Designing a nanobody against a heavy metal transport/detoxification protein

The target is a heavy metal transport/detoxification protein from Planctomycetia.

Target sequence: MSLLSRRSLLLAAAALTIAGLGSSVEARAESPAITYTTIQVKSMHCDACAKKIARKLYAIPGVVEVRADVPKNIAYVVPQKDKVLSPKQMWEAVEAAGFPVASLTGPTGTFQTKPR

Starting nanobody, numbered sequentially along the chain: QLQLVESGGGLVQAGGSLRLSCTASGFAYDMGWFRQGPGKEREFVASINSRIGLTNYADSVKGRFTISRDNAKNTLYLQMNSLKSEDTAVYYCAANRDPNSLYFNDEKSYAYWGKGTRVTVSS

The two are predicted to dock like this:
């Protein structure tokens, strides 16, 4: 009567399936929620415009990367890992560059008027 | 000097699929695909960056094409589905090694270019 030896084999198999479940967690790609901010600028028509906006955004502590899509009037702002950038600071940085903002979407929400 | 070699081009029927590859001889921060159709200027197709995988697509290909990247192999892919005759072009792989590059859909942002691979979509 060796129910214990068969149970031990089942427990070992269960432990292996637990390890497999760990792999399925990896399969979810543990991609964080969107951590970057998308800024729709009302009018960003030229290279100099985009560079001016980018310089102001890079001045915000915790900004790691700024990208621009001039045809679509979009700026993307990538924060340092685990840093949440102020929507107000980013909005005001674009305004300080001389450009009105239409909307801003980031991890804390979507803003269609200057955030508080 | 970074070298880029495209492959996977060919003749395909409209509605069909094709997968392009581009092998880079080293690391690049941004990689992208551009194309030049007969009698047309070269145009942006898609790009991906290495840091967060930010992808962008030209409106004409959005929903049909998927860009992806294997950073370990320095290889860029373009999965092209639902191909149309207007997708007929030479497809160029492009790369940028500047970690602070601002643009990703402008030819001027890319310092390195492959020789291209031809895609012909027949009706």
């Amino acid at each position: 009567m060796s129910l214990l030896s068969r149970r031990s084999l089942l427990l070992a198999a269960a432990a292996l399936t637990i390890a497999g479940l760990g792999s399925s967690v990896e399969a979810r790609a543990e991609s964080p929620a969107i951590t970057y901010t998308t800024i729709q600028v009302k009018s960003m028509h030229c290279d100099a415009c985009a560079k001016k906006i980018a310089r102001k955004l890079y001045a915000i502590p915790g900004v790691v990367e700024v990208r621009a899509d001039v045809p679509k009037n979009i700026a993307y702002v990538v924060p340092q890992k685990d840093k949440v950038l102020s929507p107000k600071q980013m909005w005001e940085a674009v305004e300080a560059a001389g450009f009105p903002v239409a909307s801003l979407t980031g991890p804390t929400g979507t803003f269609q008027t200057k955030p508080r | 000097q970074l070298q880029l070699v495209e492959s996977g081009g060919g003749l395909v029927q409209a509605g069909g699929s094709l997968r392009l590859s581009c092998t880079a001889s080293g690391f690049a921060y941004d990689m992208g695909w551009f194309r030049q159709g007969p009698g047309k200027e070269r145009e942006f197709v898609a790009s991906i960056n290495s840091r967060i995988g930010l992808t962008n697509y030209a409106d004409s290909v959005k929903g049909r094409f998927t860009i992806s990247r294997d950073n370990a192999k320095n290889t860029l892919y373009l999965q092209m589905n639902s191909l149309k005759s207007e997708d007929t072009a030479v497809y160029y792989c492009a790369a940028n090694r500047d970690p602070n590059s601002l643009y990703f859909n402008d030819e001027k942002s890319y310092a390195y270019w492959g020789k291209g691979t031809r895609v012909t979509v027949s009706s």

All structures and binding effects described here are computed rather than measured.

Problem: May I ask whether L102P is bad news for the nanobody's binding?

Solution: Yes, it is predicted to be bad news. The binder's L102 nestles among target A50, K51, A54, V66, R67 and A68, and its backbone hydrogen bonds to R67 and A68. The proline mutant cannot be placed reliably on the target. Proline lacks both leucine's reach and a backbone NH, so it probably compromises packing and hydrogen bonding together.

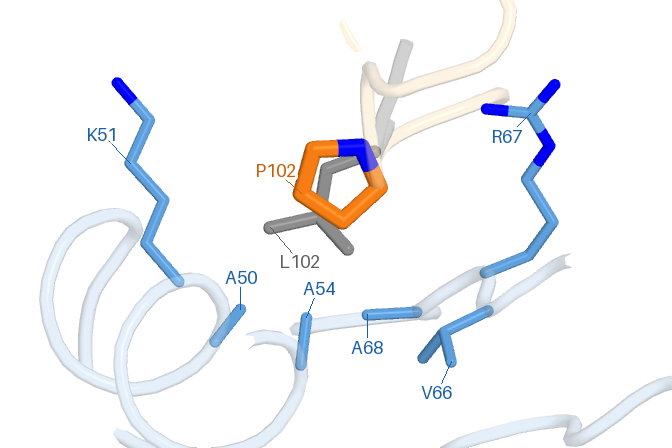
L102P beside target A50, K51, A54, V66, R67 and A68, with the old side chain gray, the new one orange and target residues blue. Throughout, dashed lines are the polar contacts of just the one model drawn; the text follows the consensus of the predictions, so the two can differ.

Problem: Identify the impact of L102V with Y103E on binding strength.

Solution: Predicted binding strength decreases. The binder's Y103 lies against target D47, A50, A68 and V70 and hydrogen bonds to D47, whereas the mutant has no dependable bound arrangement. Glutamate would bring a negative charge toward that aspartate, and valine is shorter than leucine. Either could hurt, and the pair does not separate their effects.

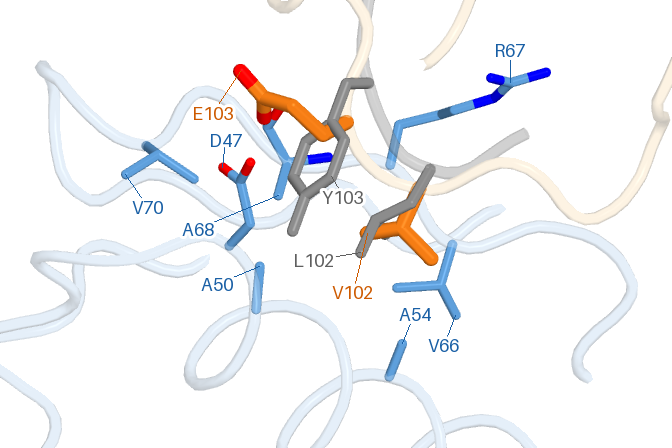
L102V and Y103E with target D47, A50, A54, V66, R67, A68 and V70.

Problem: Tell me whether R51T with L54V leaves the nanobody binding better or worse than the starting design.

Solution: Worse, according to the prediction. Binder R51 forms a salt bridge with target E65, while binder L54 rests against the target's Y36 and Y76. The mutant's position on the target is uncertain. Threonine cannot supply the charge and valine may fall short of the tyrosines, but neither can be blamed individually.

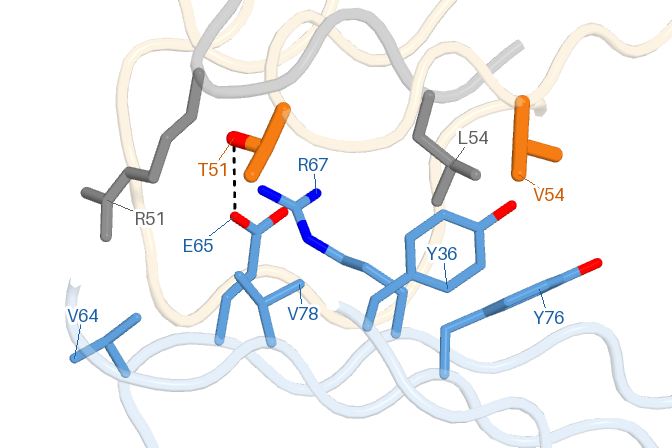
R51T and L54V with target Y36, V64, E65, R67, Y76 and V78.

Problem: Does the N105P mutant enhance binding to the target?

Solution: No, it reduces predicted binding. The binder's N105 hydrogen bonds to target D69, and with proline there no trustworthy complex emerges. Proline has no polar side chain to offer the aspartate, and its ring may also distort the loop that carries binder residues 102 to 104.

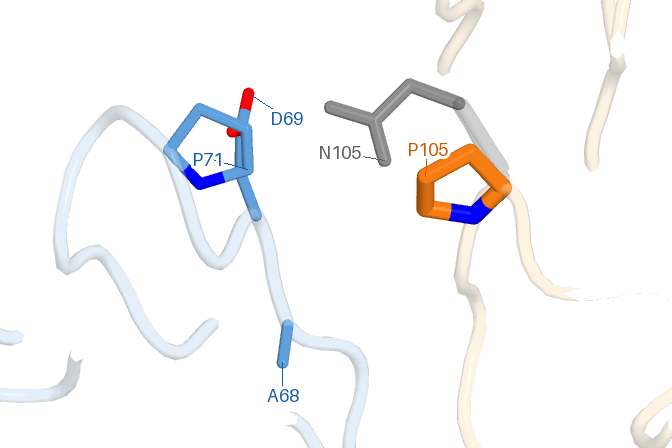
N105P with target A68, D69 and P71.

Problem: Is the D30N mutant worse at binding than the best design so far?

Solution: Yes, it is computed to be worse, so the starting design still stands. Binder D30 makes a salt bridge with target R67, and the mutant's binding mode is unresolved. Asparagine is almost the same shape as aspartate but neutral, which suggests that the negative charge itself matters here.

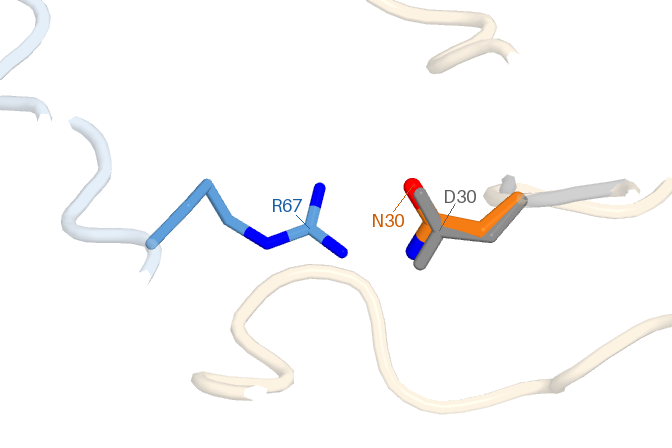
D30N beside target R67, with the mutant laid onto the earlier design's pose.

Problem: Does the Y103F mutant still hold onto the target as well as before?

Solution: Yes, and it is predicted to hold on even better, so Y103F is carried forward. The ring keeps its contacts with target D47, A50, A68 and V70. The hydrogen bonds to D47 disappear, as does a backbone bond to target R67, and binder D106 now sits near the like-charged D47. These changes do not explain the gain, though the largely nonpolar patch may prefer a ring with no hydroxyl to strip of water.

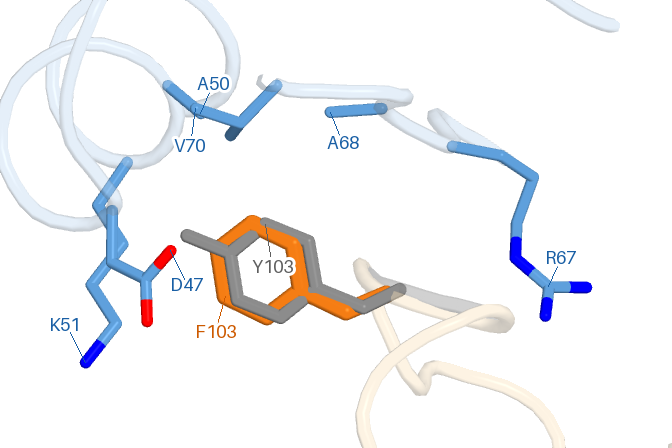
Y103F with target D47, A50, K51, R67, A68 and V70.

Problem: Would you say that N49P is bad news for binding?

Solution: No, it is predicted to be neither good nor bad, and it is not kept. Binder N49 hydrogen bonds to target E65, whereas proline only grazes target R67. Binder F104 also loses contact with target A68 and D69. Why these losses cost so little is unclear, but the asparagine's hydrogen bond appears dispensable.

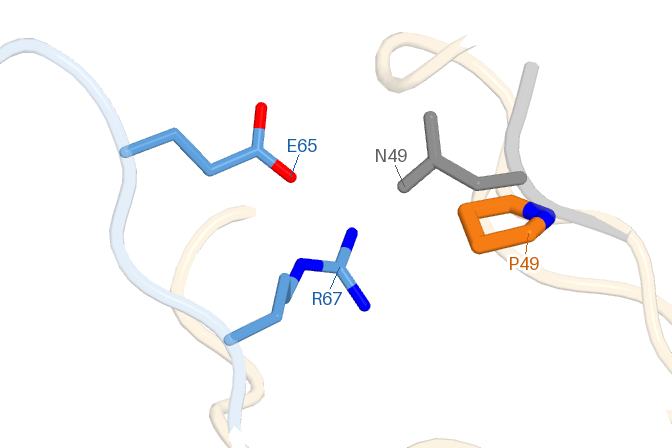
N49P with target E65 and R67.

Problem: What is the impact of F103H on binding strength?

Solution: Predicted binding strength decreases sharply. The binder's F103 covers target D47, A50, A68 and V70, but the histidine mutant finds no convincing placement. Histidine is aromatic too, yet smaller and much more polar. A ring alone therefore seems insufficient, and this patch probably needs a large hydrophobic face.

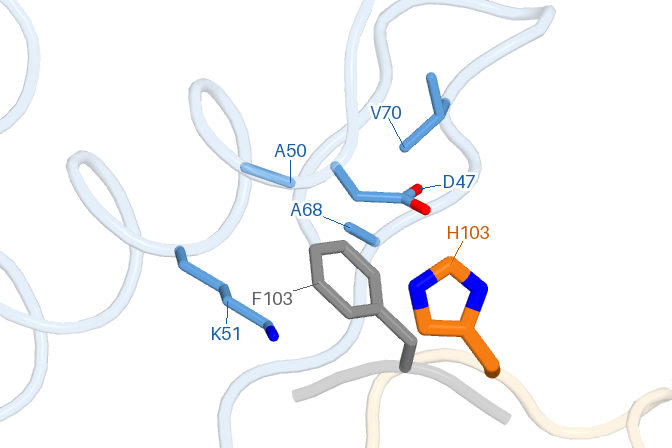
F103H with target D47, A50, K51, A68 and V70.

Problem: Does R51Y leave the nanobody binding better or worse than the best design so far?

Solution: Worse, as modelled. Binder R51 lies along target E65 and forms a salt bridge with it. Tyrosine instead settles against target V64 and V78. The new hydrophobic contacts apparently do not repay the loss of the charge pair.

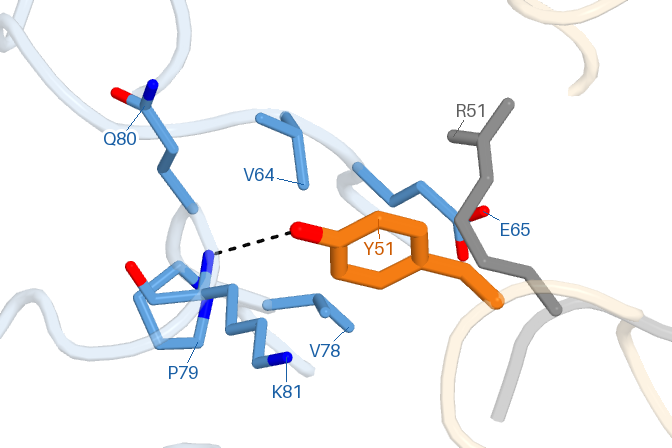
R51Y with target V64, E65, V78, P79, Q80 and K81.

Problem: Does the L102F mutant enhance binding?

Solution: No, it greatly reduces predicted binding. Binder L102 fits between the target's helix, at A50, K51 and A54, and its strand, at V66 to A68. With phenylalanine, no reliable complex is found. The rigid ring is probably too bulky for this groove, however hydrophobic it is.

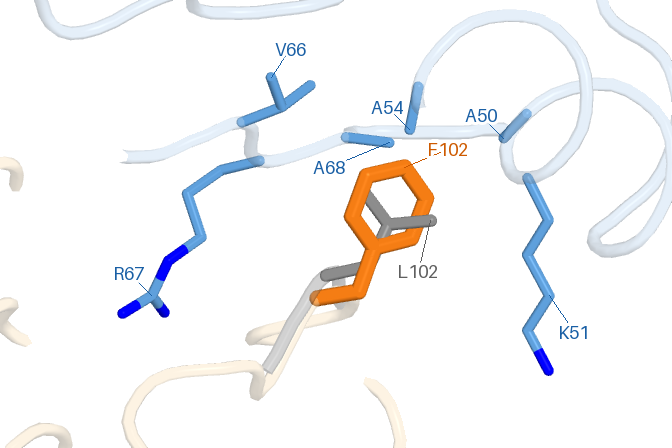
L102F with target A50, K51, A54, V66, R67 and A68.

Problem: Is the R51K mutant worse at binding than the best design so far?

Solution: No, the two are predicted to be comparable, and arginine stays. Lysine preserves both the close contact and the salt bridge with target E65. Set beside the tyrosine result, this suggests that binder position 51 needs a long, positively charged side chain.

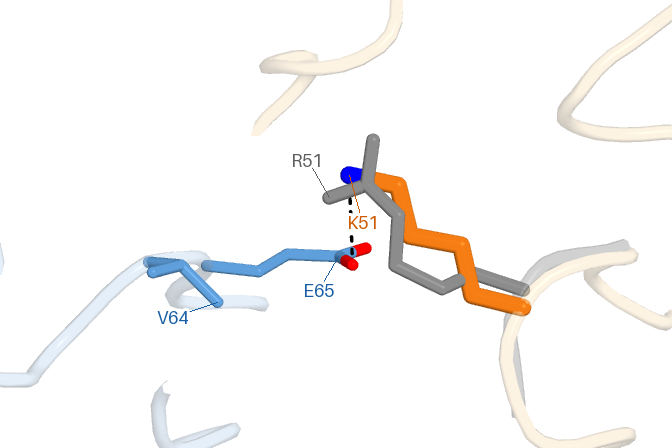
R51K with target V64 and E65.

Problem: With I52V and N100R, does the nanobody hold onto the target as well as before?

Solution: Yes, and its computed hold is better, so both mutations are kept. Binder V52 touches target Y36 and V78 just as isoleucine does. Binder N100 has no consistent partner, whereas arginine reaches target Y58. That added contact could help, as could the smaller valine's fit, but neither mutation is tested alone.

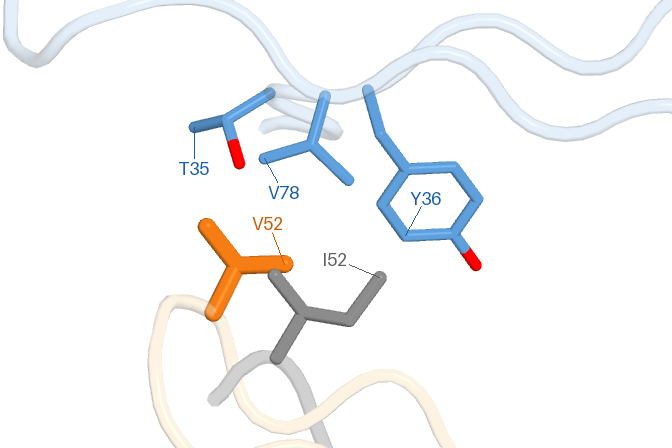
I52V with target T35, Y36 and V78.

Problem: May I ask whether N49F is bad news for binding?

Solution: No, it is predicted to be good news, and N49F joins the design. Binder position 49 trades its hydrogen bond to target E65 for packing against target R67 and Y76, whose flat groups suit an aromatic ring. E65 gains hydrogen bonds from binder S50 and the backbone of R51. These gains apparently outweigh the loss of the links from binder N56, D59 and F103 to target Y76, K72 and K51, respectively.

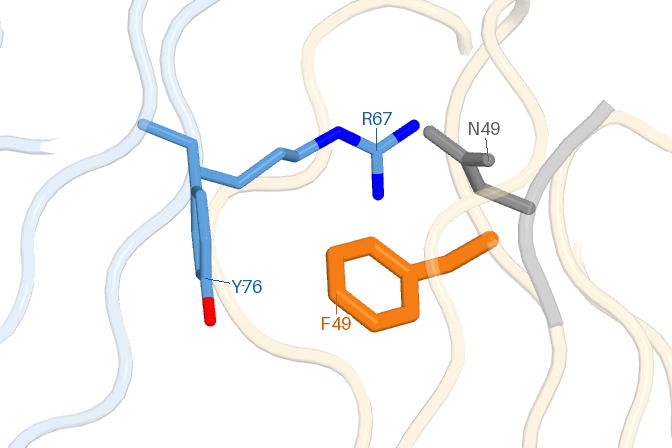
N49F with target R67 and Y76, with the old binder laid onto the new pose.

Problem: Identify the impact of S50Y with R51L on binding strength.

Solution: Modelled binding strength falls steeply. Binder Y50 has no lasting target contact to replace serine's hydrogen bond to target E65. Binder L51 touches E65 but lacks arginine's salt bridge, backbone hydrogen bond and contacts with target V64 and V78. Binder F49 also leaves target Y76. Gains elsewhere, including a hydrogen bond from binder Y29 to E65, do not compensate. Disrupting the polar network around E65 is the likely cause, though each mutation's share is unknown.

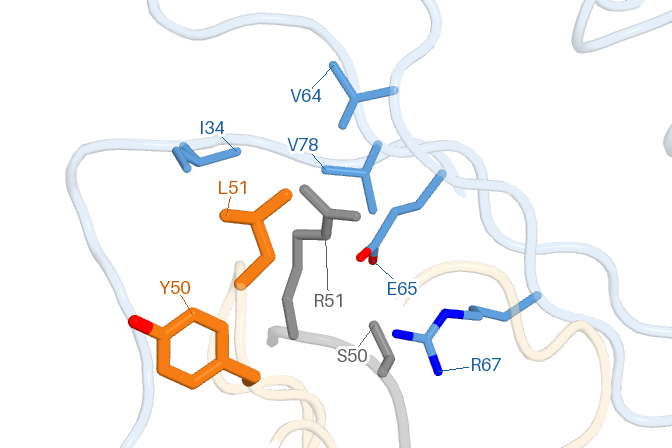
S50Y and R51L with target I34, V64, E65, R67 and V78.

Problem: Tell me whether F103S leaves binding better or worse than in the best design so far.

Solution: Far worse, by prediction. Binder S103 makes a backbone hydrogen bond to target R67 but gives up the ring's packing against target D47, A50, A68 and V70. Binder R51 and V52 also lose touch with target V64 and Y36, respectively. As with histidine, a smaller polar residue seems unable to cover this patch.

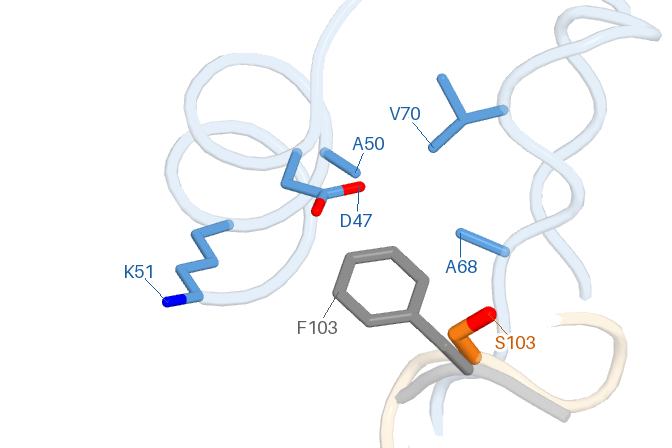
F103S with target D47, A50, K51, A68 and V70.

Problem: Does the S101E mutant enhance binding?

Solution: No, computed binding is essentially unaltered, and serine stays. Either residue hydrogen bonds to target R67 through its backbone. Glutamate forms no salt bridge with that arginine, which probably explains why the added charge brings no benefit.

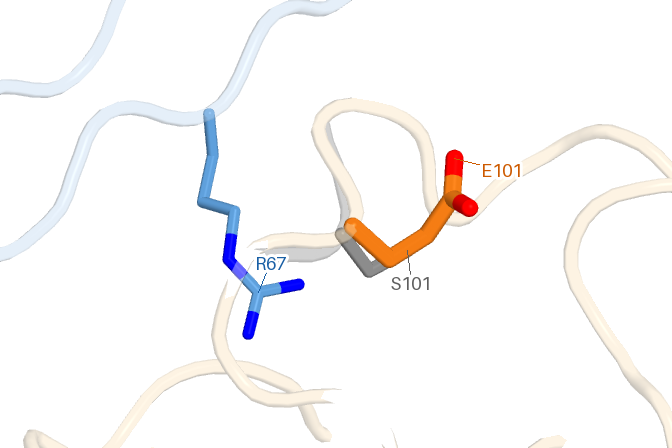
S101E beside target R67.

Problem: Is the L102M mutant worse at binding than the best design so far?

Solution: Yes, it is predicted to be much worse. Binder M102 keeps the backbone bond to target A68 and the contacts with the target's helix, but no longer packs against strand residues V66, R67 and A68. Binder F103 gains contact with target K51, while binder R51 loses its backbone bond to target E65. Leucine's branched tip seems to engage both walls of the groove in a way that unbranched methionine cannot.

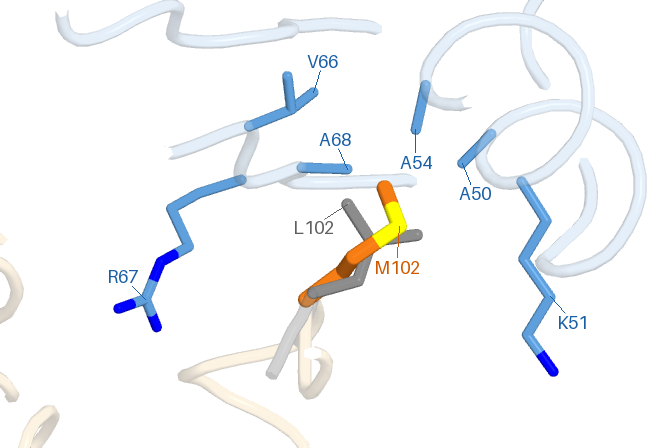
L102M with target A50, K51, A54, V66, R67 and A68.

Problem: Does the F104K mutant still hold onto the target as well as before?

Solution: No, it is expected to hold on far less well. Binder F104 spreads over target R67, A68 and D69, whereas lysine merely brushes A68. Binder R51 also loses contact with target V64. The missing flat surface is the probable cause, and a positive charge near R67 may add to the cost.

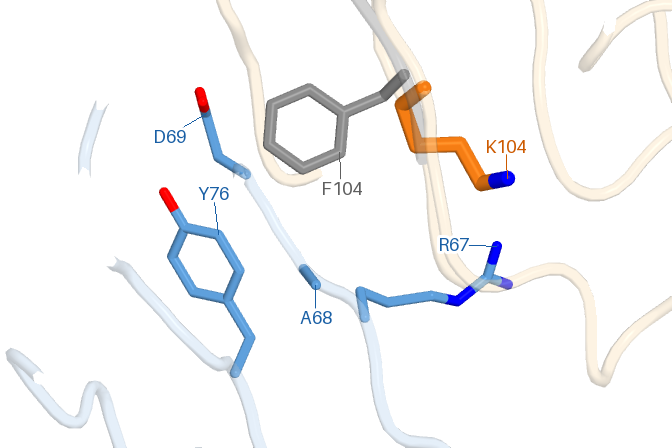
F104K with target R67, A68, D69 and Y76.

Problem: Would you say that S50R is bad news for binding?

Solution: Yes, the prediction is unfavorable. Binder S50 hydrogen bonds to target E65, while arginine finds no stable partner despite its complementary charge. Binder F49 loses target Y76, and binder R51 loses its backbone bond to E65. The site appears to suit a small hydrogen bond donor, with larger residues unsettling their neighbors.

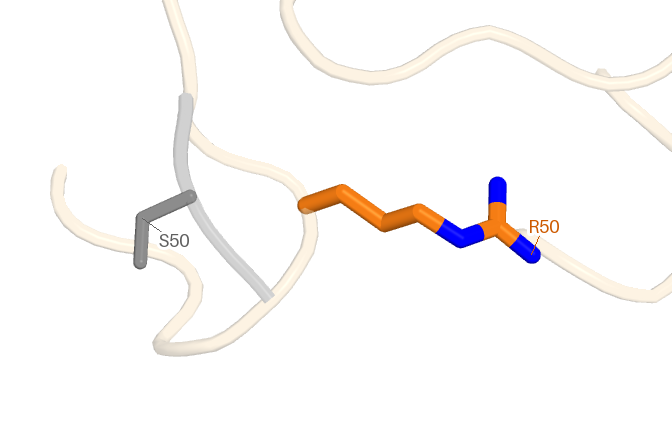
S50R, with the old binder laid onto the new pose and no target residue near enough to be drawn.

The best design overall carries N49F, I52V, N100R and Y103F. It is predicted to bind far better than the starting design, with a confidently modelled interface.

Final sequence: QLQLVESGGGLVQAGGSLRLSCTASGFAYDMGWFRQGPGKEREFVASIFSRVGLTNYADSVKGRFTISRDNAKNTLYLQMNSLKSEDTAVYYCAANRDPRSLFFNDEKSYAYWGKGTRVTVSS

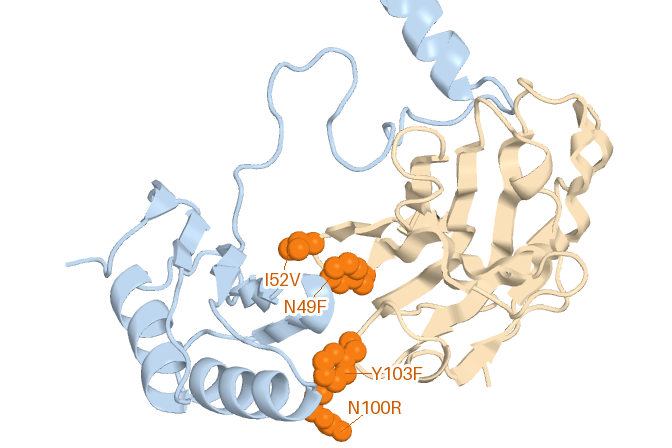
The whole final complex, with the target pale blue, the binder pale orange and the side chains that differ from the start as orange spheres.

The predictions favor a binder that grips the target's strand around E65 to D69 and the adjacent helix, with hydrophobic residues at binder positions 102 to 104. Position 102 does best with leucine, which fills the groove while its backbone pairs with target A68. Phenylalanine is favored at 103, over target D47, A50, A68 and V70, and at 104, along the strand. Another phenylalanine at 49 covers target R67 and Y76.

Around this core, the predictions favor aspartate at binder position 30 for target R67, and serine at 50 with arginine or lysine at 51 for target E65. Binder V52 and L54 supply aliphatic contacts near target Y36, though V52 is supported only together with R100. They disfavor reshaping L102, placing small polar or charged residues at 103 or 104, putting proline at 102 or 105, enlarging position 50, and removing either salt bridge.